# An antibody Fv against a carrier domain-containing protein

The binder covers a surface of short helices and loops on a carrier domain-containing protein from the Terrabacteria group. An acidic stretch crosses the middle, with a polar loop on one side and a mixture of aromatic, polar and basic side chains on the other. All structures and binding effects described here are inferred by computation, and none has been observed experimentally.

Target sequence: MKKDEFINTIKEALQRDGELTEDMVLAELEEWDSLAALSIIAIFDKYFSIKYKYNDISKLYNIGDLIKLANGKLE

Starting antibody Fv: VH: QVQLVESGPEMRKPGESLKISCKTSGYIDDFQRIAWVRQLPGKGLQWMGIILPGNGYTRYHPSVQGHVTMSTDSSLTTAYLQWSSLKASDTGIYYCARKGPGSGSRFGFESWGQGTLVTVSS VL: DIQLTQSPDSLAVSLGERATINCKSSQSLLYKSNGKNRLAWYQHKSGQPPKLLFFWASTRASGVSDRFSGSGSGTDFTLTIDNLQAEDVALYYCQHYIGSEYNFGQGTKLEIK

Predicted structure:
Amino acid sequence: MKKDEFINTIKEALQRDGELTEDMVLAELEEWDSLAALSIIAIFDKYFSIKYKYNDISKLYNIGDLIKLANGKLE
Amino acid sequence: QVQLVESGPEMRKPGESLKISCKTSGYIDDFQRIAWVRQLPGKGLQWMGIILPGNGYTRYHPSVQGHVTMSTDSSLTTAYLQWSSLKASDTGIYYCARKGPGSGSRFGFESWGQGTLVTVSS
Amino acid sequence: DIQLTQSPDSLAVSLGERATINCKSSQSLLYKSNGKNRLAWYQHKSGQPPKLLFFWASTRASGVSDRFSGSGSGTDFTLTIDNLQAEDVALYYCQHYIGSEYNFGQGTKLEIK
């Protein structure tokens, strides 16, 4: 999966129409909540076979941190 | 049902420090945004700032930026509002509030503490 | 910064009549992805904490009487209290919640005429 495809998958999981860039702070996104975190955990499991815990997601600061959790599996 | 219980009334002199607390009846979820809201004498409600416990993110209203600090304890059951140097103009009632459970960012402030009266005078 | 201006500043209404409180935003509060507005209403009585009345402009919070209604979209919002009761005497505030900012309007004082 390419980085742009991953970012778009995250946008869809957040139900966000606006731009999503690497430097955007998660806490400042109105869509950043516990439901979003569960959806993101499901995305990592589905596309990368990585099983993250709730705390692994809730502690992230920005979109770039989500990209780092893909652990080099992006193209 | 999460209940918020604030610490009792405080009397201080200008220049003194103060830390007031807002204890929840349960665990503060990592996505539960906790706000502090004040009412100064003769004024309306003023949002002071918000904290996200999961990663410690804070955002302050410009009128209090650099004057107060918000924090939570490591067990995520208590939120704090702290001054290193109080001013007489800090006299007022201070409320903690949290957004609705589970959906954090999308609701109004559904749960409120009872308010802490802070009096700062010579 | 988003400014919220309430009107009137003070309002006196007879028991059993309708009170109308307006809130105007300097910017649209519409959240396009769900079609709802990022505005809340609060009631604040002396000696008590604020009470949430509405969020998303028109979604009633738990325990709020059906005599209250919230309406409006974009920049113009209205809180309506039908069949006014003595217990409705309070300060009323609108609030936006765009991004991580939660600014209040200046408040409207409601009294019995």

Numbering runs sequentially along each chain rather than following an antibody scheme. Binder residues are marked heavy-chain or light-chain, and unmarked residues belong to the target. Each variant is built on and compared with the incumbent, the best design so far.

## CDR-H2 and the loops beside the acidic stretch

Heavy-chain Gly54Asp in CDR-H2, together with light-chain Gly99Lys in CDR-L3, gives a large predicted loss. In the starting design, the heavy-chain glycine grazes Ser58 and Lys59, while the light-chain glycine hydrogen-bonds through its backbone to Glu30. The variant has no reliable pose. Either new side chain could crowd a place where glycine fits, but their effects cannot be separated.

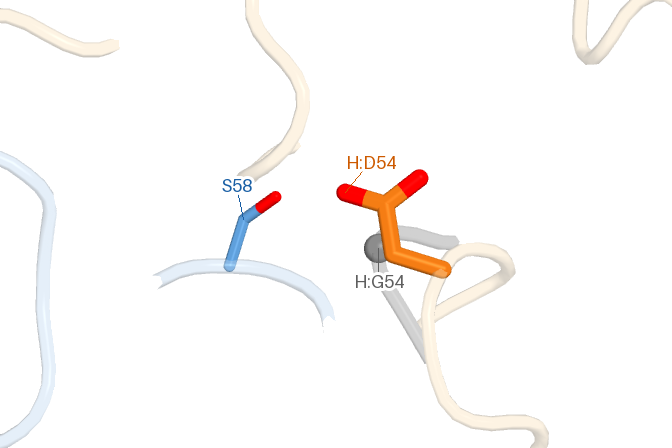
Heavy-chain Gly54Asp is shown near Ser58, with the old side chain gray, the new one orange and target residues blue, as in all close-ups. Only one of the repeated predictions is pictured each time, with dashes for its possible hydrogen bonds; the text follows the consensus of the predictions, so the two can differ.

With heavy-chain Leu52Ile and Gly54Leu in CDR-H2 and heavy-chain Ser105Thr in CDR-H3, the modelled interface deteriorates. Heavy-chain Leu52 rests against Ala27, and heavy-chain Ser105 lies against Glu30 and hydrogen-bonds to its backbone. Isoleucine and threonine branch close to the main chain, and leucine is much bulkier than glycine, so crowding is plausible. The placement is too uncertain to confirm it.

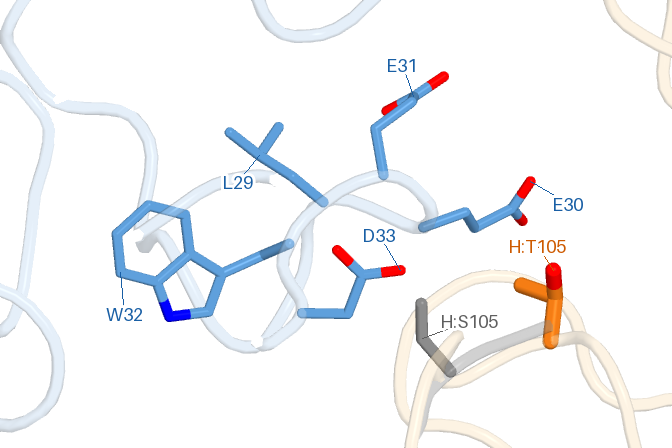
Heavy-chain Ser105Thr is shown with the target stretch from Leu29 to Asp33.

Heavy-chain Tyr57His, in CDR-H2, has a positive predicted effect and becomes the incumbent. Like tyrosine, the smaller histidine ring lies against Val25, Ala27 and Glu28 and hydrogen-bonds to Glu28, so the local contacts do not explain the gain. Farther away, light-chain Tyr31 picks up contacts with Gln15 and Asp17, and the light-chain Lys32 backbone bonds to Asp17, while light-chain Ser100 loses its bond to the Ala27 backbone. The smaller ring may let the whole Fv settle differently.

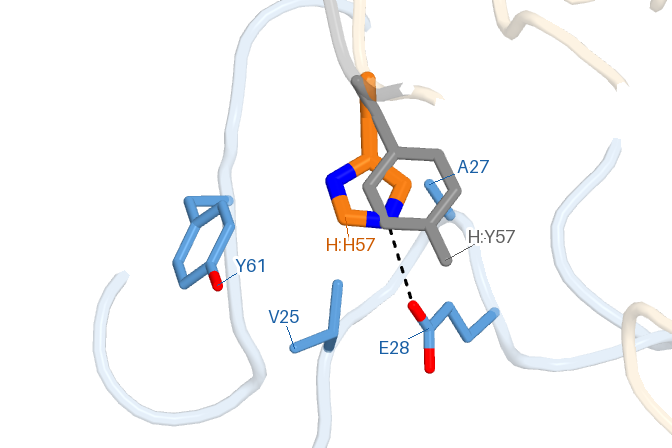
Heavy-chain Tyr57His is shown with Val25, Ala27, Glu28 and Tyr61.

Heavy-chain Asn55Gln, in the same loop, brings a large predicted loss. Asparagine nestles against Lys59 and hydrogen-bonds to the Leu60 backbone. Glutamine, one carbon longer, keeps the bond but gives up the packing. Heavy-chain Asp29 in CDR-H1 also loses its hydrogen bond to Tyr54, and new contacts elsewhere with Ser34 and Gln15 do not compensate. Side-chain length seems to matter here even when the amide is kept.

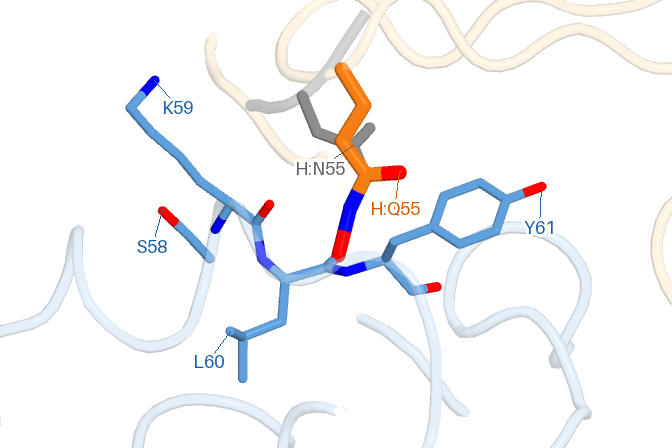
Heavy-chain Asn55Gln is shown with Ser58, Lys59, Leu60 and Tyr61.

## Around Ala27 and Glu30

When heavy-chain Leu52Glu is paired with light-chain Gly99Pro, the modelled interface deteriorates sharply. No dependable binding geometry emerges. Glutamate puts a charge where leucine covers the methyl group of Ala27, and proline lacks the backbone NH with which glycine can donate a hydrogen bond to Glu30. Either could be responsible.

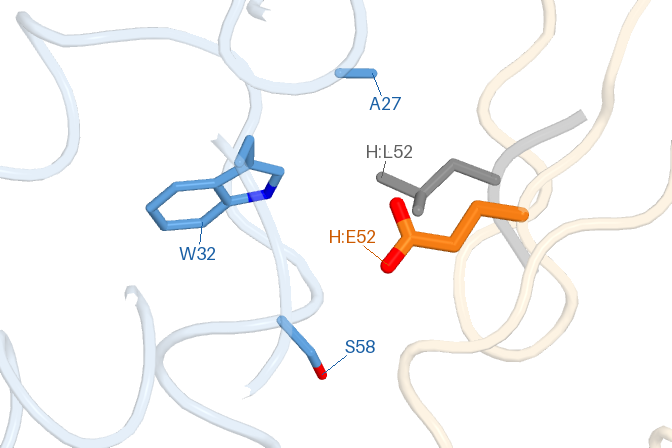
Heavy-chain Leu52Glu, laid onto the earlier design's pose, is shown with Ala27, Trp32 and Ser58.

Light-chain Gly99Asp on its own gives a predicted loss. Aspartate keeps the backbone bond to Glu30, adds a bond to that residue's backbone and forms a salt bridge with Arg16. However, it also sits close to the negative charges of Glu30 and Glu31. Elsewhere, heavy-chain Arg33 gains a bond to the Leu29 backbone, and heavy-chain Asp29 loses its bond to Tyr54. In this incumbent, the repulsion and the lost bond may outweigh the additions.

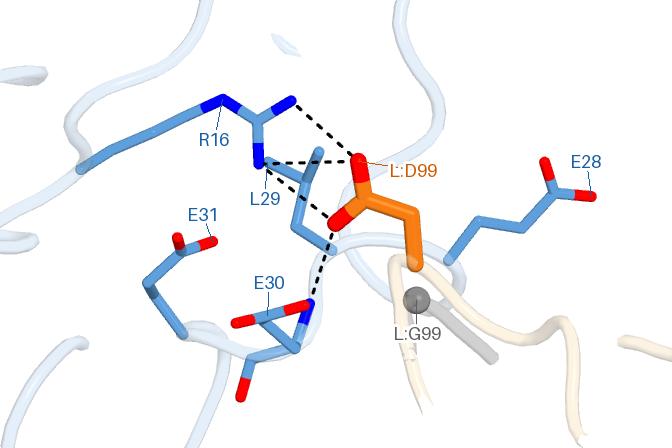
Light-chain Gly99Asp is shown with Arg16 and the stretch from Glu28 to Glu31.

For light-chain Tyr31Phe in CDR-L1 with light-chain Tyr97Phe in CDR-L3, the predicted effect is strongly negative. Each substitution removes a hydroxyl. Light-chain Tyr31 hydrogen-bonds to Glu31 and the Gln15 backbone and leans on Asp17 and Glu31, whereas light-chain Tyr97 only brushes Glu30. That makes the CDR-L1 substitution the likelier cause, although the pose is unresolved and neither is tested alone.

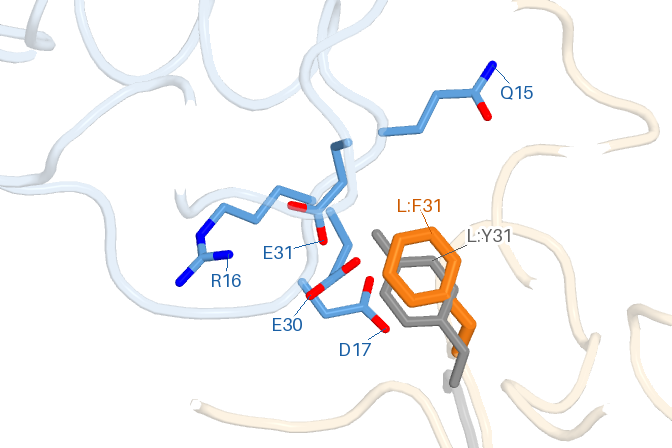
Light-chain Tyr31Phe is shown with Gln15, Arg16, Asp17, Glu30 and Glu31.

Heavy-chain Arg33Lys in CDR-H1, combined with light-chain Gly99Pro, produces a large predicted loss. Arginine's broad guanidinium group bonds to the backbone at both Ala27 and Trp32. Lysine keeps the charge but is less suited to spanning separate acceptors. Since the proline is also present and the complex cannot be placed reliably, the cost of lysine itself is unknown.

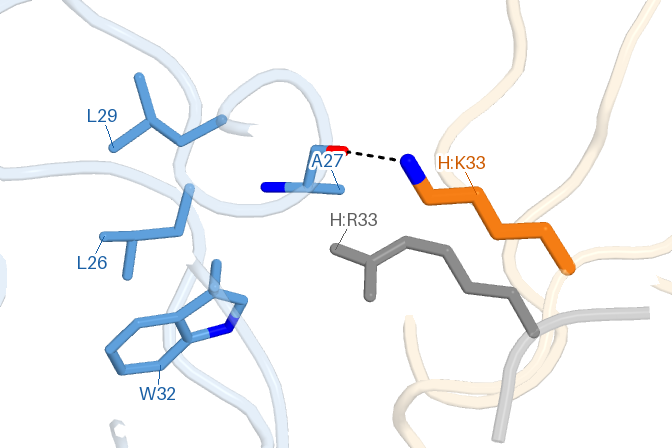
Heavy-chain Arg33Lys is shown with Leu26, Ala27, Leu29 and Trp32.

Heavy-chain Arg33Phe, heavy-chain His57Arg and light-chain Tyr97His together make the modelled interface deteriorate severely. Phenylalanine cannot supply arginine's bonds to the target backbone, and a long, flexible arginine replaces the ring lying over Val25, Ala27 and Glu28. The light-chain substitution alters a residue with only marginal contact. With no trustworthy pose, these remain possible explanations.

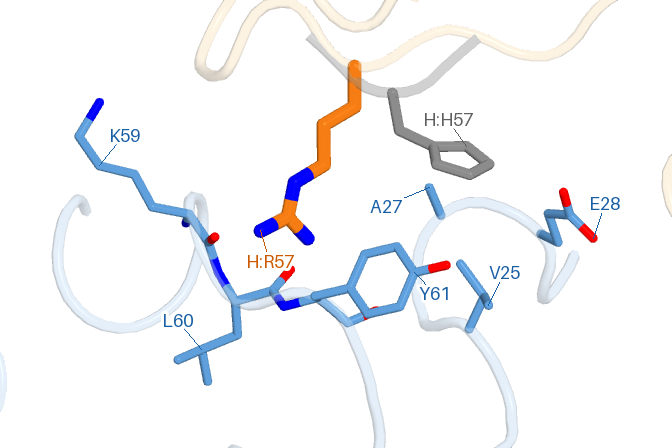
Heavy-chain His57Arg, laid onto the earlier design's pose, is shown with Val25, Ala27, Glu28, Lys59, Leu60 and Tyr61.

Light-chain Tyr31Phe with light-chain Gly99His has a strongly negative predicted effect. Phenylalanine loses both of tyrosine's hydrogen bonds and only skims Asp17, Glu30 and Glu31, while histidine makes no lasting contact in place of glycine's bond to Glu30. Light-chain Ser100 gains a bond to the Glu28 backbone, but heavy-chain Asp29 loses its bond to Tyr54. The pattern suggests that a bare aromatic ring is a poor partner for this polar patch.

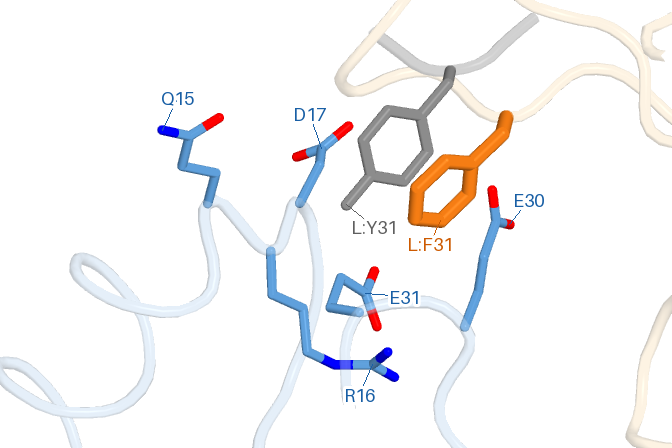
Light-chain Tyr31Phe is shown among Gln15, Arg16, Asp17, Glu30 and Glu31.

## The Tyr54 helix and the Gln15 loop

Heavy-chain Phe31Leu in CDR-H1 and heavy-chain Asn55Gly yield a predicted loss. Phenylalanine spans Trp32, Asp33, Ser34, Ala37, Tyr54 and Ser58, and the smaller leucine no longer reaches Ala37 or Tyr54. Glycine gives up asparagine's contacts with Lys59 and Leu60. New polar contacts elsewhere, including a salt bridge from heavy-chain Asp30 to Lys59, apparently cannot make up for the lost coverage.

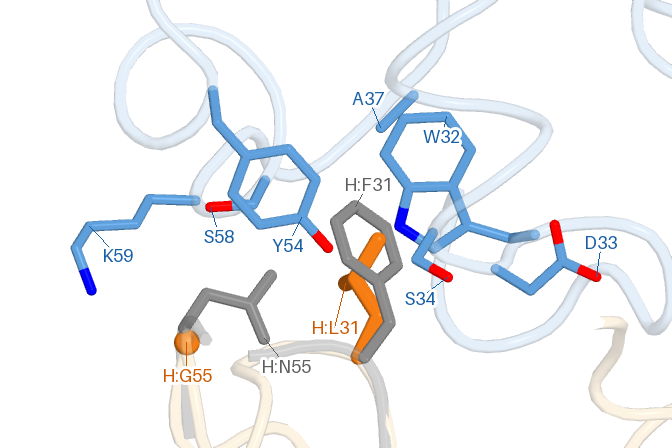
Heavy-chain Phe31Leu and Asn55Gly are shown with Trp32, Asp33, Ser34, Ala37, Tyr54, Ser58 and Lys59.

A variant carrying heavy-chain Asn55Thr and, in CDR-L1, light-chain Ser33Pro shows a large predicted loss. The serine hydrogen-bonds to the Gln15 backbone and holds Asp17 through both side chain and backbone. Proline has neither a hydroxyl nor a backbone NH, and threonine may be too short to copy asparagine's bond to Leu60. The model settles on no clear arrangement to distinguish these possibilities.

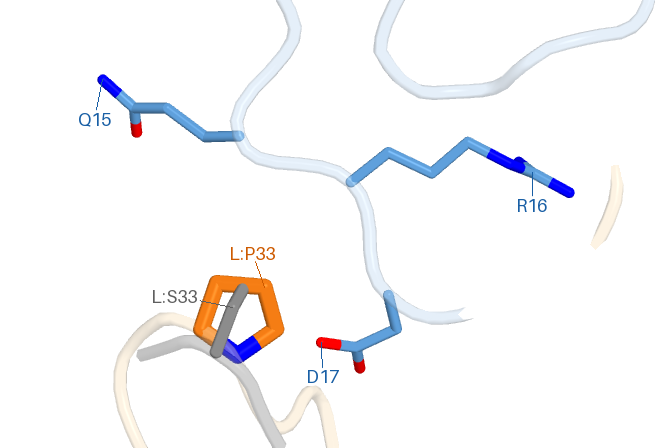
Light-chain Ser33Pro, laid onto the earlier design's pose, is shown with Gln15, Arg16 and Asp17.

With heavy-chain Gly54Ala, Asn55Val and Gly104Ala, the modelled interface deteriorates greatly. Valine has no polar group for the Leu60 backbone. The glycines make only glancing contacts, with Ser58 and Lys59 in CDR-H2 and with Asp33 and Leu35 in CDR-H3, but they may allow turns that alanine strains. The pose is again uncertain.

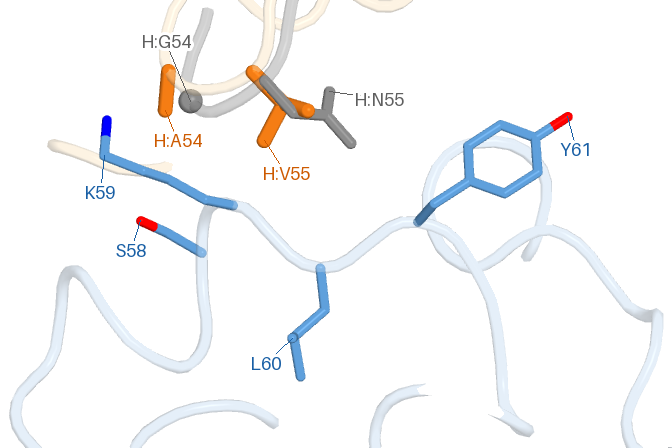
Heavy-chain Asn55Val and Gly54Ala, laid onto the earlier design's pose, are shown with Ser58, Lys59, Leu60 and Tyr61.

## The light-chain loops and their heavy-chain neighbors

Light-chain Ile98Val, in CDR-L3, leaves the predicted effect essentially neutral, and the incumbent stays. Both side chains sit at the fringe of Glu30, so removing a carbon changes little that the target touches.

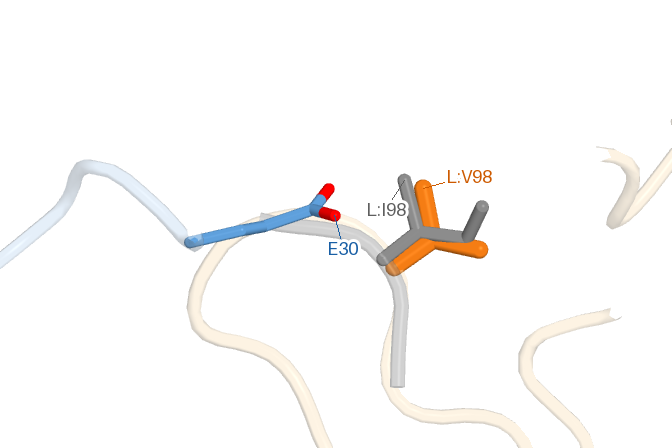
Light-chain Ile98Val is shown beside Glu30.

Heavy-chain Asp29Ser plus light-chain Tyr31Asn has a negative predicted effect. Serine loses aspartate's hydrogen bond and packing with Tyr54. Asparagine retains the bond to the Gln15 backbone but no longer engages Asp17 or Glu31. Heavy-chain Asn55 also lets go of Lys59 and Leu60, although light-chain Ser33 gains contacts with Gln15 and Arg16. Shortening side chains at both edges seems to loosen the fit.

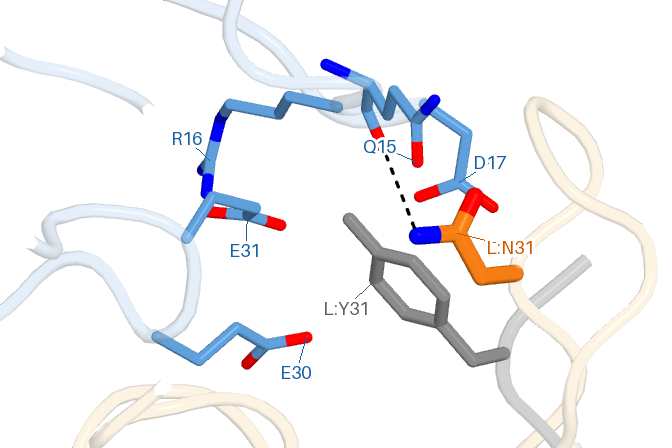
Light-chain Tyr31Asn is shown with Gln15, Arg16, Asp17, Glu30 and Glu31.

Light-chain Tyr31Lys and Ser33Thr deliver a predicted gain, and both pass into the new incumbent. Lysine keeps the bond to the Gln15 backbone and trades tyrosine's packing for salt bridges with Glu30 and Glu31. Threonine preserves serine's hydrogen bonds and, with its extra methyl group, adds packing against Gln15 and Asp17. Both suit the local chemistry, so the credit belongs to the pair.

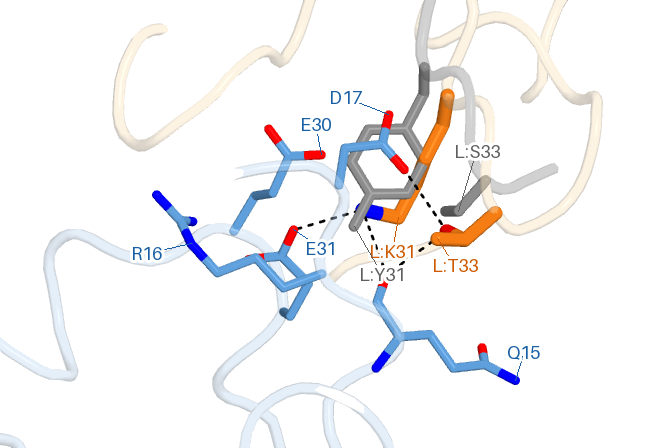
Light-chain Tyr31Lys and Ser33Thr are shown with Gln15, Arg16, Asp17, Glu30 and Glu31.

Heavy-chain Ser103Lys in CDR-H3 with light-chain Ser100Arg in CDR-L3 causes the modelled interface to deteriorate. Arginine keeps serine's packing on Glu28 and adds a salt bridge to it. Lysine finds no steady partner where serine lightly touches Asp33, Ser34 and Leu35. These contacts do not readily explain the loss, but they show that adding positive charge near an acidic surface does not guarantee a predicted gain.

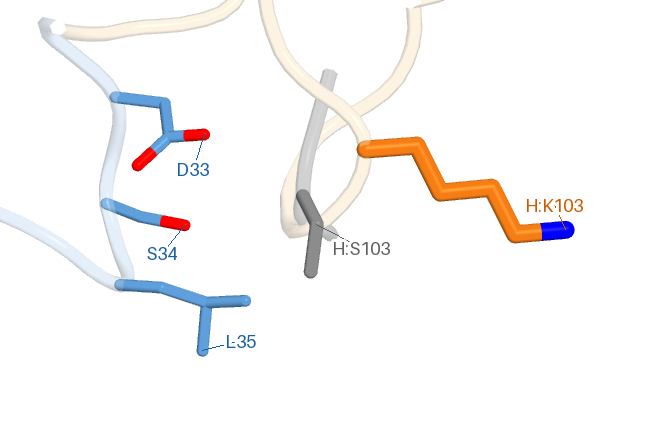
Heavy-chain Ser103Lys is shown with Asp33, Ser34 and Leu35.

With heavy-chain Asp30Pro in CDR-H1, heavy-chain Arg59Lys in CDR-H2 and light-chain Gly99Asp, the modelled interface improves, and all three are kept. Proline gives up a hydrogen bond to Ser58 but rests on both Ser58 and Tyr54. Lysine loses arginine's salt bridge and scarcely reaches Glu28. Aspartate again pairs with Arg16 and bonds to Glu30, still close to like charges. Elsewhere, heavy-chain Phe31 extends to Ile57 and heavy-chain Arg33 to the Leu29 backbone, while heavy-chain Gly54 loses a backbone bond to Lys59.

The aspartate that gave a predicted loss alone now has different surroundings. Light-chain Lys31 may offset the repulsion, and heavy-chain Asp29 keeps its bond to Tyr54 this time. It is also possible that the heavy-chain substitutions supply the whole gain.

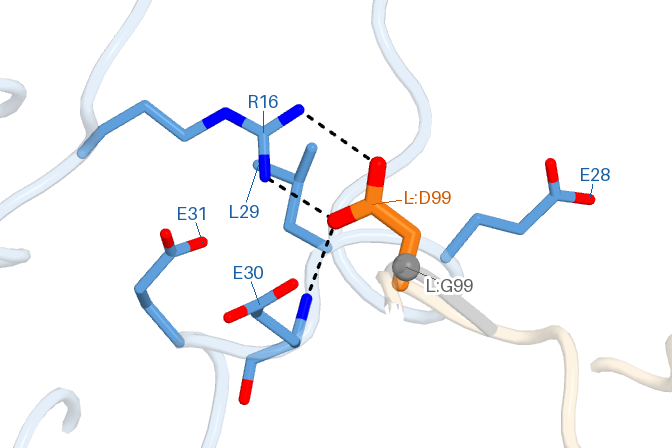
Light-chain Gly99Asp is shown with Arg16, Glu28, Leu29, Glu30 and Glu31.

## What the target wants from a binder

The best design overall carries heavy-chain Asp30Pro, Tyr57His and Arg59Lys with light-chain Tyr31Lys, Ser33Thr and Gly99Asp. It shows a large predicted gain over the start, and its interface is modelled with confidence.

Final antibody Fv: VH: QVQLVESGPEMRKPGESLKISCKTSGYIDPFQRIAWVRQLPGKGLQWMGIILPGNGHTKYHPSVQGHVTMSTDSSLTTAYLQWSSLKASDTGIYYCARKGPGSGSRFGFESWGQGTLVTVSS VL: DIQLTQSPDSLAVSLGERATINCKSSQSLLKKTNGKNRLAWYQHKSGQPPKLLFFWASTRASGVSDRFSGSGSGTDFTLTIDNLQAEDVALYYCQHYIDSEYNFGQGTKLEIK

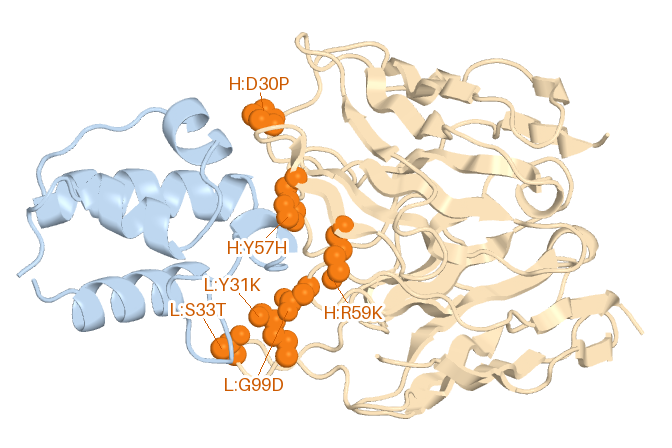
The final complex is shown with the target pale blue, the binder pale orange and the side chains that differ from the start as orange spheres.

Along the acidic stretch, the predictions favor well-placed positive charges and hydrogen-bond donors. Light-chain Lys31 and Arg38 pair with Glu30, the lysine also reaches Glu31, and heavy-chain Arg106 pairs with Asp33. Heavy-chain Arg33 and Ser105 bond to the exposed target backbone. At Gln15 and Asp17, a small hydroxyl-bearing residue such as light-chain Thr33 fits well.

On the other side, the predictions favor a broad aromatic ring at heavy-chain position 31, reaching from Trp32 to the Tyr54 helix, with heavy-chain Asp29 and Pro30 against Tyr54. They also favor leucine at heavy-chain position 52 over Ala27, the short amide of asparagine at heavy-chain position 55 beside Lys59 and Leu60, and histidine at heavy-chain position 57 beside Glu28.

The predictions argue against lengthening heavy-chain Asn55. From combined substitutions only, they also caution against replacing heavy-chain Arg33 or Gly54, putting phenylalanine at light-chain position 31, or putting proline at light-chain position 33 or 99. Light-chain position 99 carries glycine or, in the right surroundings, aspartate. A new salt bridge has to be judged together with the charges around it and the contacts lost elsewhere.